# Mutating a minibinder against bacterial GlcG

The surface of GlcG covered by this minibinder was almost entirely helical. It combined a stretch near the N-terminus with another near the C-terminus, and mixed small nonpolar side chains with glutamates and other polar residues.

Target sequence: MDRLTLAQASQIVGVALEAAREHGFKPMAVVVLDEAGHLKAAQREDGASMSRVDIAQGKAWASASMGVSSRALLARAKDNPTFFNALSAMNAGKFIPQTGAVVIRNEAGDVLGAVGASGGTGDEDEMICIAGVTAAGLQHG

Starting binder, 67 residues: SIEGYDLDDPKEADKAAMKLIQEYFTNPDLSPEERAEIKEAVRRIYEKYGGKLTEITKLNARIVLKR

Predicted structure:
């Protein structure tokens, strides 16, 4: 069974940050979690505020745990805020259903983990995550 | 390398560029000469098709070309 490697996670983080610099986005934190929600790799750029790693991780955790992008989770949270507030409370606030994370998948569609970013807008955060996953030869969701 | 793709079709050019980009980032055994060859192939596709490539391919191409 294929699992996300450190090399893949590092490549995702590195390319995501380069994508942020290519676009001139605000300083970012990027976090990659495996399929069990455990940390594989993370980096915070100089100038990214102290909470950015925690936010990126919470977005990635929500995506990995639910198997969908945090954009999709935001839409669901708007439709059912009572349930999603309960989920966030159950997870000590480490479930962040906000745009800026995507699931990492192999070609067969298996969940390998998730990557999340924080520092720009949700759309910008998501874009750099997608750039990293795609450059690593993986699929996103 | 541009092998196996029809570069007269923008969708095929996008796939070819992305495969080259992925090799650049994921193959630890590339020599400096092989890296330069990949960059040049990506540059040719980017210059010919730029606006017709997907946004993610354009972004990743620019990253490769800056290295």
């Amino acid at each position: 069974m294929d699992r996300l490697t450190l090399a893949q996670a590092s490549q995702i983080v590195g390319v995501a940050l380069e994508a942020a610099r290519e676009h001139g986005f605000k300083p970012m934190a990027v976090v990659v979690l495996d399929e069990a929600g455990h940390l594989k790799a993370a980096q915070r750029e100089d100038g990214a505020s102290m909470s950015r790693v925690d936010i990126a991780q919470g977005k990635a955790w929500a995506s990995a745990s639910m198997g969908v992008s945090s954009r999709a989770l935001l839409a669901r949270a708007k439709d059912n805020p009572t349930f999603f507030n309960a989920l966030s409370a159950m997870n000590a606030g480490k479930f962040i259903p906000q745009t800026g994370a995507v699931v990492i998948r192999n070609e067969a569609g298996d969940v390998l983990g998730a990557v999340g970013a924080s520092g720009g807008t949700g759309d910008e955060d998501e874009m750099i995550c997608i750039a990293g996953v795609t450059a690593a030869g993986l699929q996103h969701g | 390398s541009i092998e196996g793709y029809d570069l007269d079709d923008p969708k095929e050019a996008d796939k070819a560029a992305m495969k080259l980009i992925q090799e650049y980032f994921t193959n630890p055994d590339l020599s400096p000469e092989e890296r330069a060859e990949i960059k040049e192939a990506v540059r040719r596709i980017y210059e010919k098709y730029g606006g017709k490539l997907t946004e993610i391919t354009k972004l990743n191409a620019r990253i490769v070309l800056k290295r």

Binder helix 1 lay against target Gln11, Val15 and the run from Thr134 to Gly137. Helix 3 and the binder's tail covered target Glu18, Ala19, Glu22, His23, Met127, Ile130, Ala131 and Thr134.

All structures and outcomes here came from computation, and none from an assay. Each variant was built from the incumbent, the best design up to that point, and compared with it. Mutations always refer to the binder.

## Q22H + L59V + I63L

The prediction for Q22H + L59V + I63L was a large setback. Binder Gln22 had hydrogen-bonded to the backbone of target Thr134 and touched Ala135 and Gly137. Binder Leu59 had rested on target Ala19, Glu22, His23 and Met127, and binder Ile63 on target Glu18 and Ala19. The variant could not be placed reliably, and with three contact residues reshaped together, none could be singled out.

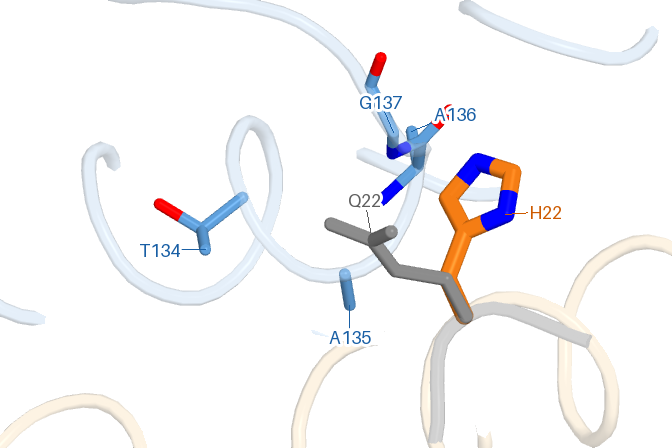
Q22H, overlaid on the incumbent's pose near target Thr134 to Gly137, with the old side chain gray, the new one orange and target residues blue. Dashes in these pictures mark polar contacts in a single prediction; the text follows the consensus of the predictions, so the two can differ.

## F25S

In silico, F25S lowered affinity sharply. Binder Phe25 had lain against target Gln11, Val15 and Ala135, while its backbone hydrogen-bonded to Gln11. With serine, no dependable pose emerged. Serine has the same backbone groups, so the likelier cause was the loss of the ring's broad nonpolar surface.

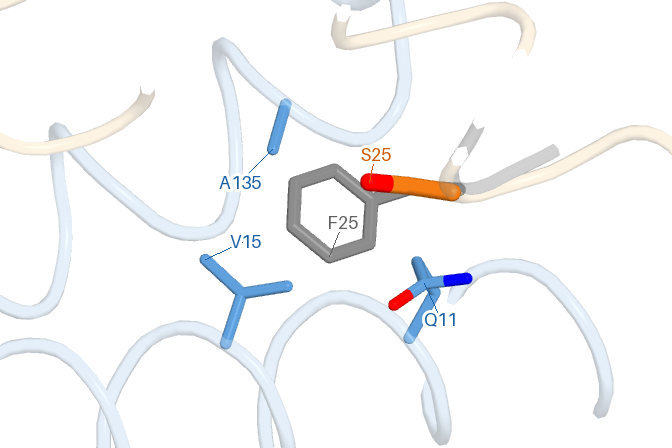
F25S, overlaid on the incumbent's pose beside target Gln11, Val15 and Ala135.

## M18A + R67L

The sequence containing M18A + R67L was predicted to bind far more loosely. Binder Met18 had leaned on target Thr134, and binder Arg67 had formed a salt bridge with target Glu18. Alanine has little reach and leucine has no charge, so either mutation could have explained why the complex became uncertain.

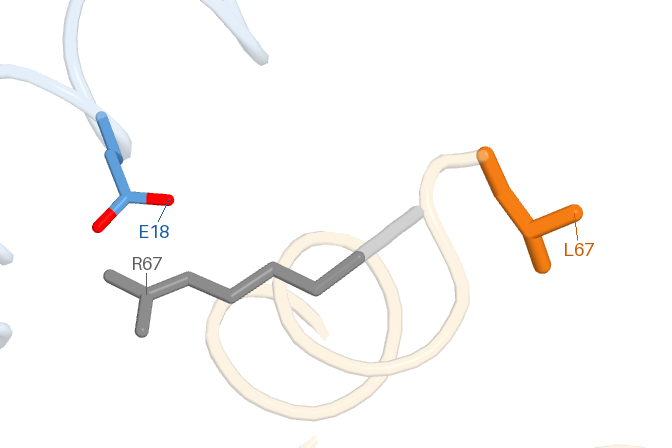
R67L, overlaid on the incumbent's pose beside target Glu18.

## E40R + L59I + L65E

Once E40R + L59I + L65E was made, the modelled binder gripped the target more tightly, and it became the incumbent. Binder Ile59 kept leucine's contacts with target Ala19, Glu22 and His23 but let go of Met127. Binder Gln22 also lost its contact with target Ala135. Binder positions 40 and 65 had no persistent contact before or after.

The shrinking contacts did not explain the gain. Isoleucine's branch near the backbone may have fitted better, or the two new charges may have acted indirectly.

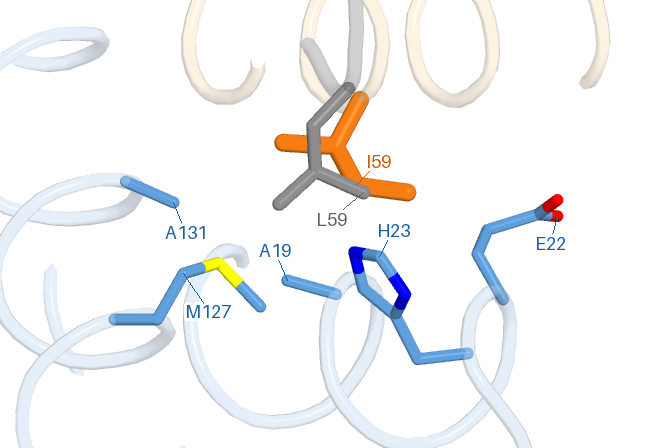
L59I among target Ala19, Glu22, His23, Met127 and Ala131.

## F25L + E55G + R67A

The F25L + E55G + R67A variant was computed to engage the target far less strongly than the incumbent. It replaced the binder ring that covered target Gln11, Val15 and Ala135, removed the salt bridge to target Glu18, and put glycine in helix 3 where binder Glu55 had grazed target His23. Glycine tends to destabilize helices, so all three were plausible reasons that no clear pose formed. Whether leucine alone could stand in for Phe25 remained open.

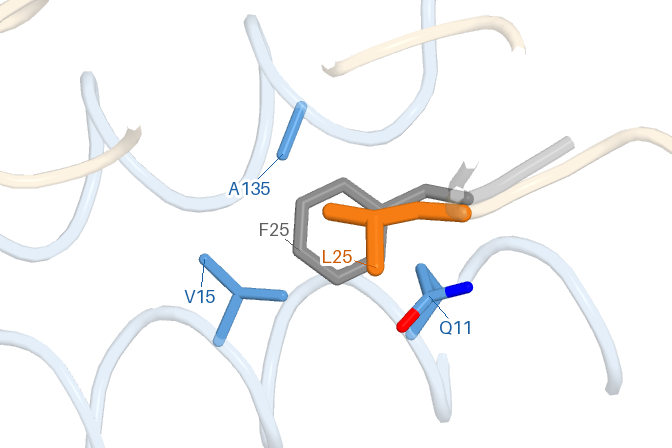
F25L, overlaid on the incumbent's pose beside target Gln11, Val15 and Ala135.

## I63T

For I63T, the computed result was a large setback. Binder Ile63 had sat against target Glu18 and Ala19, and the threonine variant had no trustworthy placement. Threonine branches like isoleucine but is shorter and carries a hydroxyl. This patch probably needed a full nonpolar side chain to cover the alanine's methyl group and the glutamate's carbon stem.

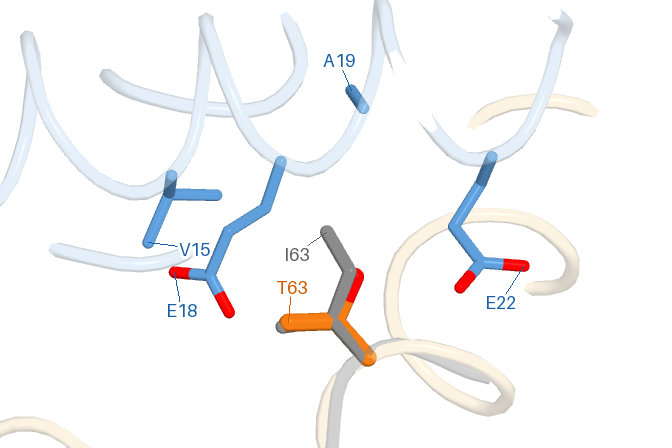
I63T, overlaid on the incumbent's pose near target Val15, Glu18, Ala19 and Glu22.

## E47N + I59L

In silico, E47N + I59L lowered affinity. The restored binder Leu59 regained target Met127 while keeping Ala19, Glu22 and His23. Binder position 47 made no lasting contact with either side chain. An added contact therefore did not guarantee a better design. Isoleucine had now come out ahead in both comparisons with leucine at 59, although accompanying mutations each time left that preference an inference.

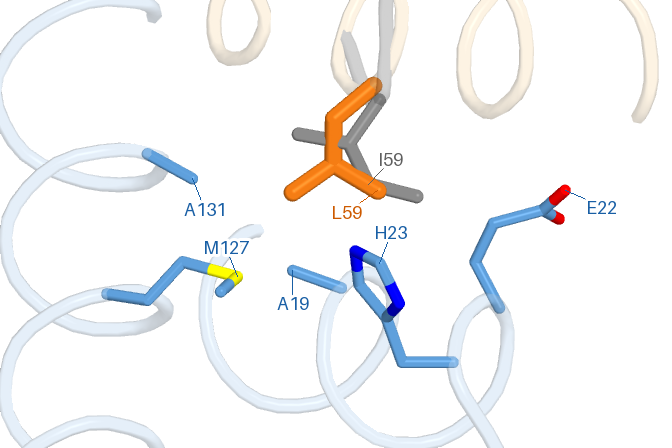
I59L among target Ala19, Glu22, His23, Met127 and Ala131.

## I59F + N60F

The sequence containing I59F + N60F was expected to bind much more loosely. Binder Ile59 had fitted against target Ala19, Glu22 and His23, and binder Asn60 had hydrogen-bonded to the backbone of target Ala131. The variant did not settle into a convincing pose. Two adjacent rings may have been too bulky where helix 3 closely approached the target's alanines, but neither was tested alone.

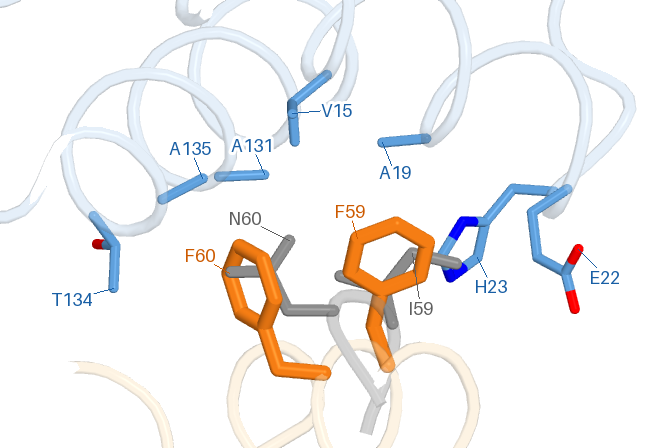
I59F + N60F near target Val15, Ala19, Glu22, His23, Ala131, Thr134 and Ala135.

## I56L

With I56L in place, the predicted grip was far weaker than the incumbent's. Binder Ile56 had by then nestled among target Met127, Ile130, Ala131 and Thr134, whereas the leucine variant's position was unresolved. The two side chains have the same atoms and differ in where they branch. That suggested a site that depended on shape as well as nonpolar character.

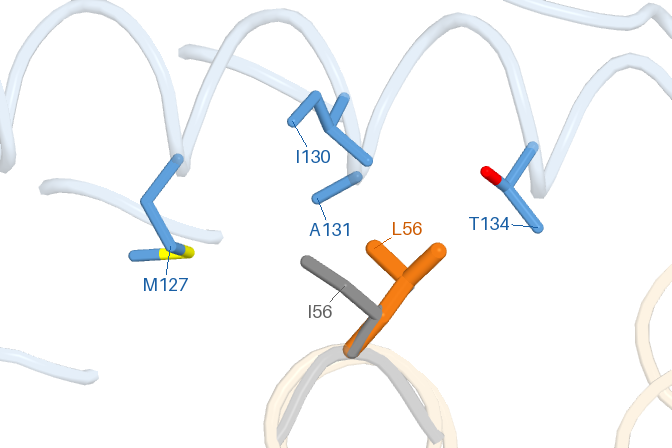
I56L, overlaid on the incumbent's pose among target Met127, Ile130, Ala131 and Thr134.

## I59N + R62S

The I59N + R62S variant engaged the target much less strongly in the model. It put a polar amide where binder Ile59 had covered target Ala19, Glu22 and His23, and removed the salt bridge from binder Arg62 to target Glu22. No reliable complex resulted. Both mutations affected the same glutamate, and their effects could not be separated.

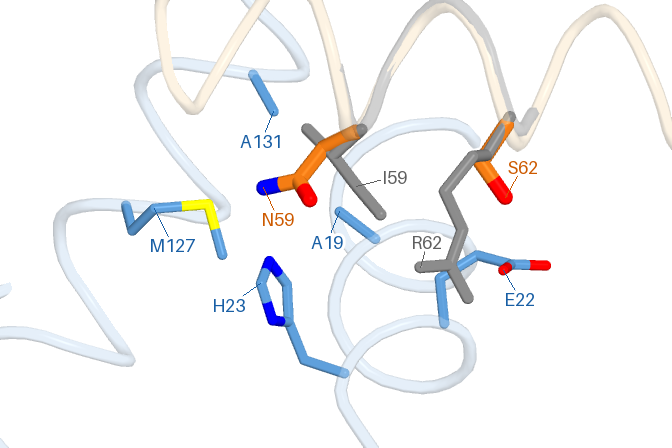
I59N + R62S, overlaid on the incumbent's pose near target Ala19, Glu22, His23, Met127 and Ala131.

## E55S

E55S came out as a large predicted setback. Binder Glu55 had only brushed target His23, yet the serine variant lacked a well-defined pose. So faint a contact did not explain the result. Glutamate may have supported the start of helix 3 or contributed a useful charge, either of which would also fit the earlier variant with glycine here.

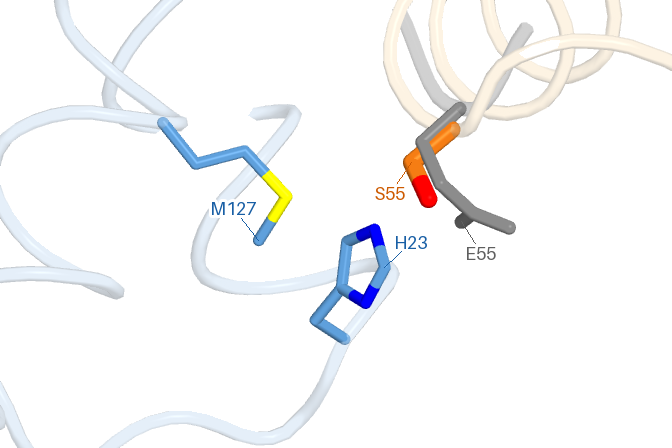
E55S near target His23 and Met127.

## Q22N + I63T

In silico, Q22N + I63T reduced affinity greatly and left the binding arrangement uncertain. Asparagine is one carbon shorter than binder Gln22, which had reached the backbone of target Thr134 and touched Gly137, so its amide may have fallen short. However, I63T had already caused a large loss alone by altering the residue over target Glu18 and Ala19. This variant therefore said little about asparagine.

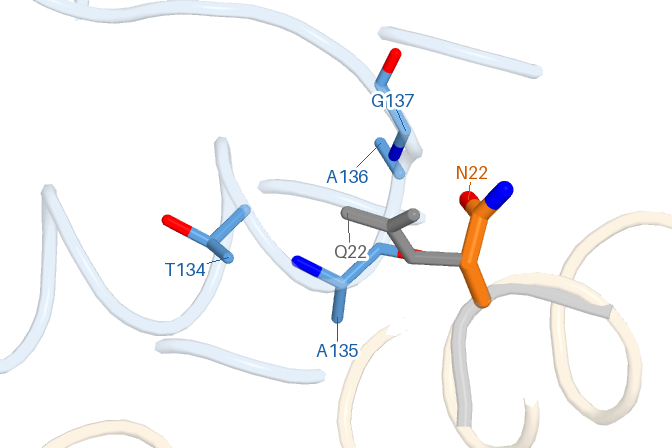
Q22N, overlaid on the incumbent's pose near target Thr134 to Gly137.

## D8N + T54D

The sequence containing D8N + T54D was predicted to bind more tightly and took over as the incumbent. Both positions lay in binder loops, and neither touched the target consistently before or after, so contacts offered no explanation. Aspartate just ahead of a helix can stabilize its first turn, and Asp54 may have done so for helix 3, but the two mutations were never tried separately.

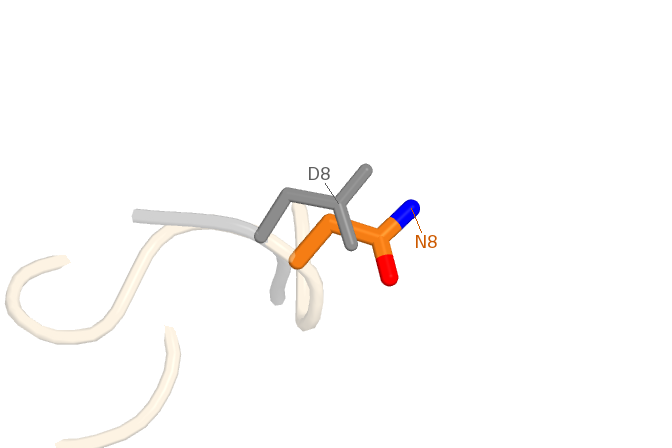
D8N, with no target residue close enough to be drawn.

## Q22L

Once Q22L was made, the binder was expected to grip far more loosely than the incumbent. Leucine's side chain could not reproduce the hydrogen bond from binder Gln22 to the backbone of target Thr134, and the variant yielded no credible pose. This single mutation suggested that a polar group mattered beside target Thr134 and Gly137. The histidine and asparagine variants were compatible with a need for glutamine's reach too, though both carried other mutations.

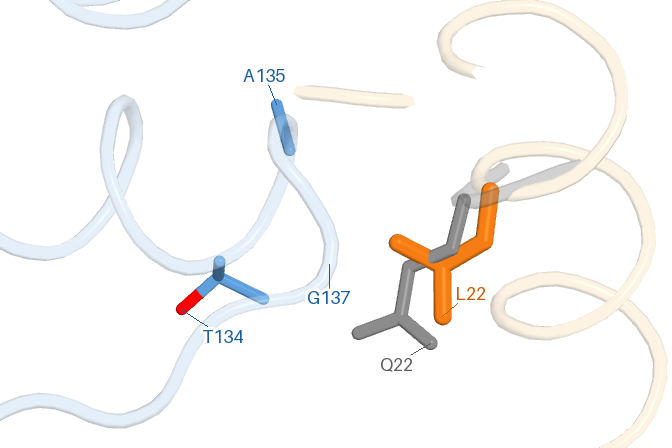
Q22L near target Thr134, Ala135 and Gly137.

## M18L + I59R

The M18L + I59R variant was modelled to engage the target far less strongly. Binder Met18, which had rested on target Thr134, became branched, and binder Ile59 gave way to a long, charged side chain. Arginine might have paired with target Glu22, but no secure pose appeared. Crowding over target Ala19 and His23 was one possible cause, and the loss of methionine's flexible reach was another.

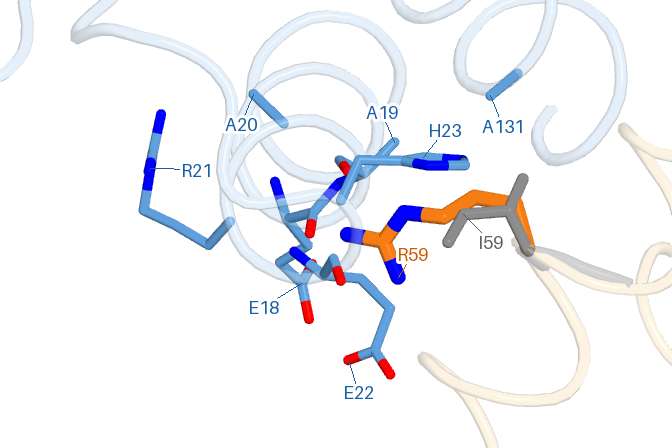
I59R, overlaid on the incumbent's pose near target Glu18 to His23 and Ala131.

## N60L

The prediction for N60L was an improvement, and the mutation was kept. Binder Asn60 had hydrogen-bonded to the backbone of target Ala131. Leucine gave up that bond and settled against target Ala131, Thr134 and Ala135. Covering these small, methyl-bearing residues was apparently worth more than the polar contact. The earlier phenylalanine here may have been too large, or undermined by its neighbor at 59.

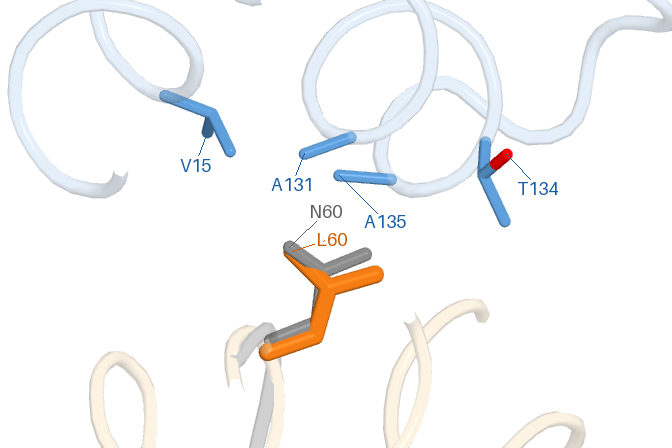
N60L among target Val15, Ala131, Thr134 and Ala135.

## The final design

The best design carried D8N + E40R + T54D + L59I + N60L + L65E. It was predicted to bind far better than the starting binder, with a confidently modelled interface.

Final sequence: SIEGYDLNDPKEADKAAMKLIQEYFTNPDLSPEERAEIKRAVRRIYEKYGGKLDEITKILARIVEKR

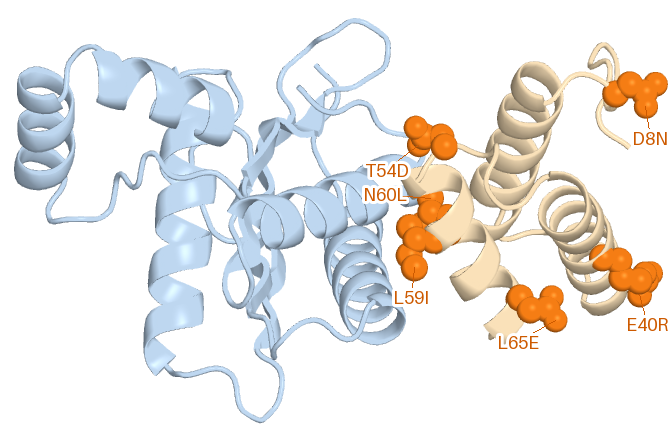
The whole final complex, with the target pale blue, the binder pale orange and side chains that differ from the start as orange spheres.

## What the predictions favored on GlcG

The predictions favored closely fitted aliphatic side chains on binder helix 3: Ile56 against target Met127, Ile130, Ala131 and Thr134; Leu60 against target Ala131, Thr134 and Ala135; and Ile63 against target Glu18 and Ala19. Isoleucine also looked best at binder position 59, over target Ala19, Glu22 and His23, although it was never isolated.

On helix 1, they favored a large nonpolar side chain at binder Phe25, over target Gln11, Val15 and Ala135, and a hydrogen-bonding one at binder Gln22, reaching the backbone of target Thr134. Binder Met18 and Thr26 added contacts with target Thr134 and Ala136, respectively, but their individual value was untested.

Positive side chains met the target's glutamates, with binder Arg62 and Lys66 pairing with Glu22 and binder Arg67 with Glu18. Every variant that removed Arg62 or Arg67 fared much worse, though always with other mutations present.

The clearest changes to avoid in the binder were serine at 25, threonine at 63, leucine at 22 or 56, and serine at 55 despite that position's marginal contact. Combinations placing aromatic, polar or charged residues at 59 were also disfavored. The contrast between N60L and Q22L suggested judging each hydrogen bond by its surroundings, since the predictions rewarded leucine in place of one and heavily penalized it in place of the other.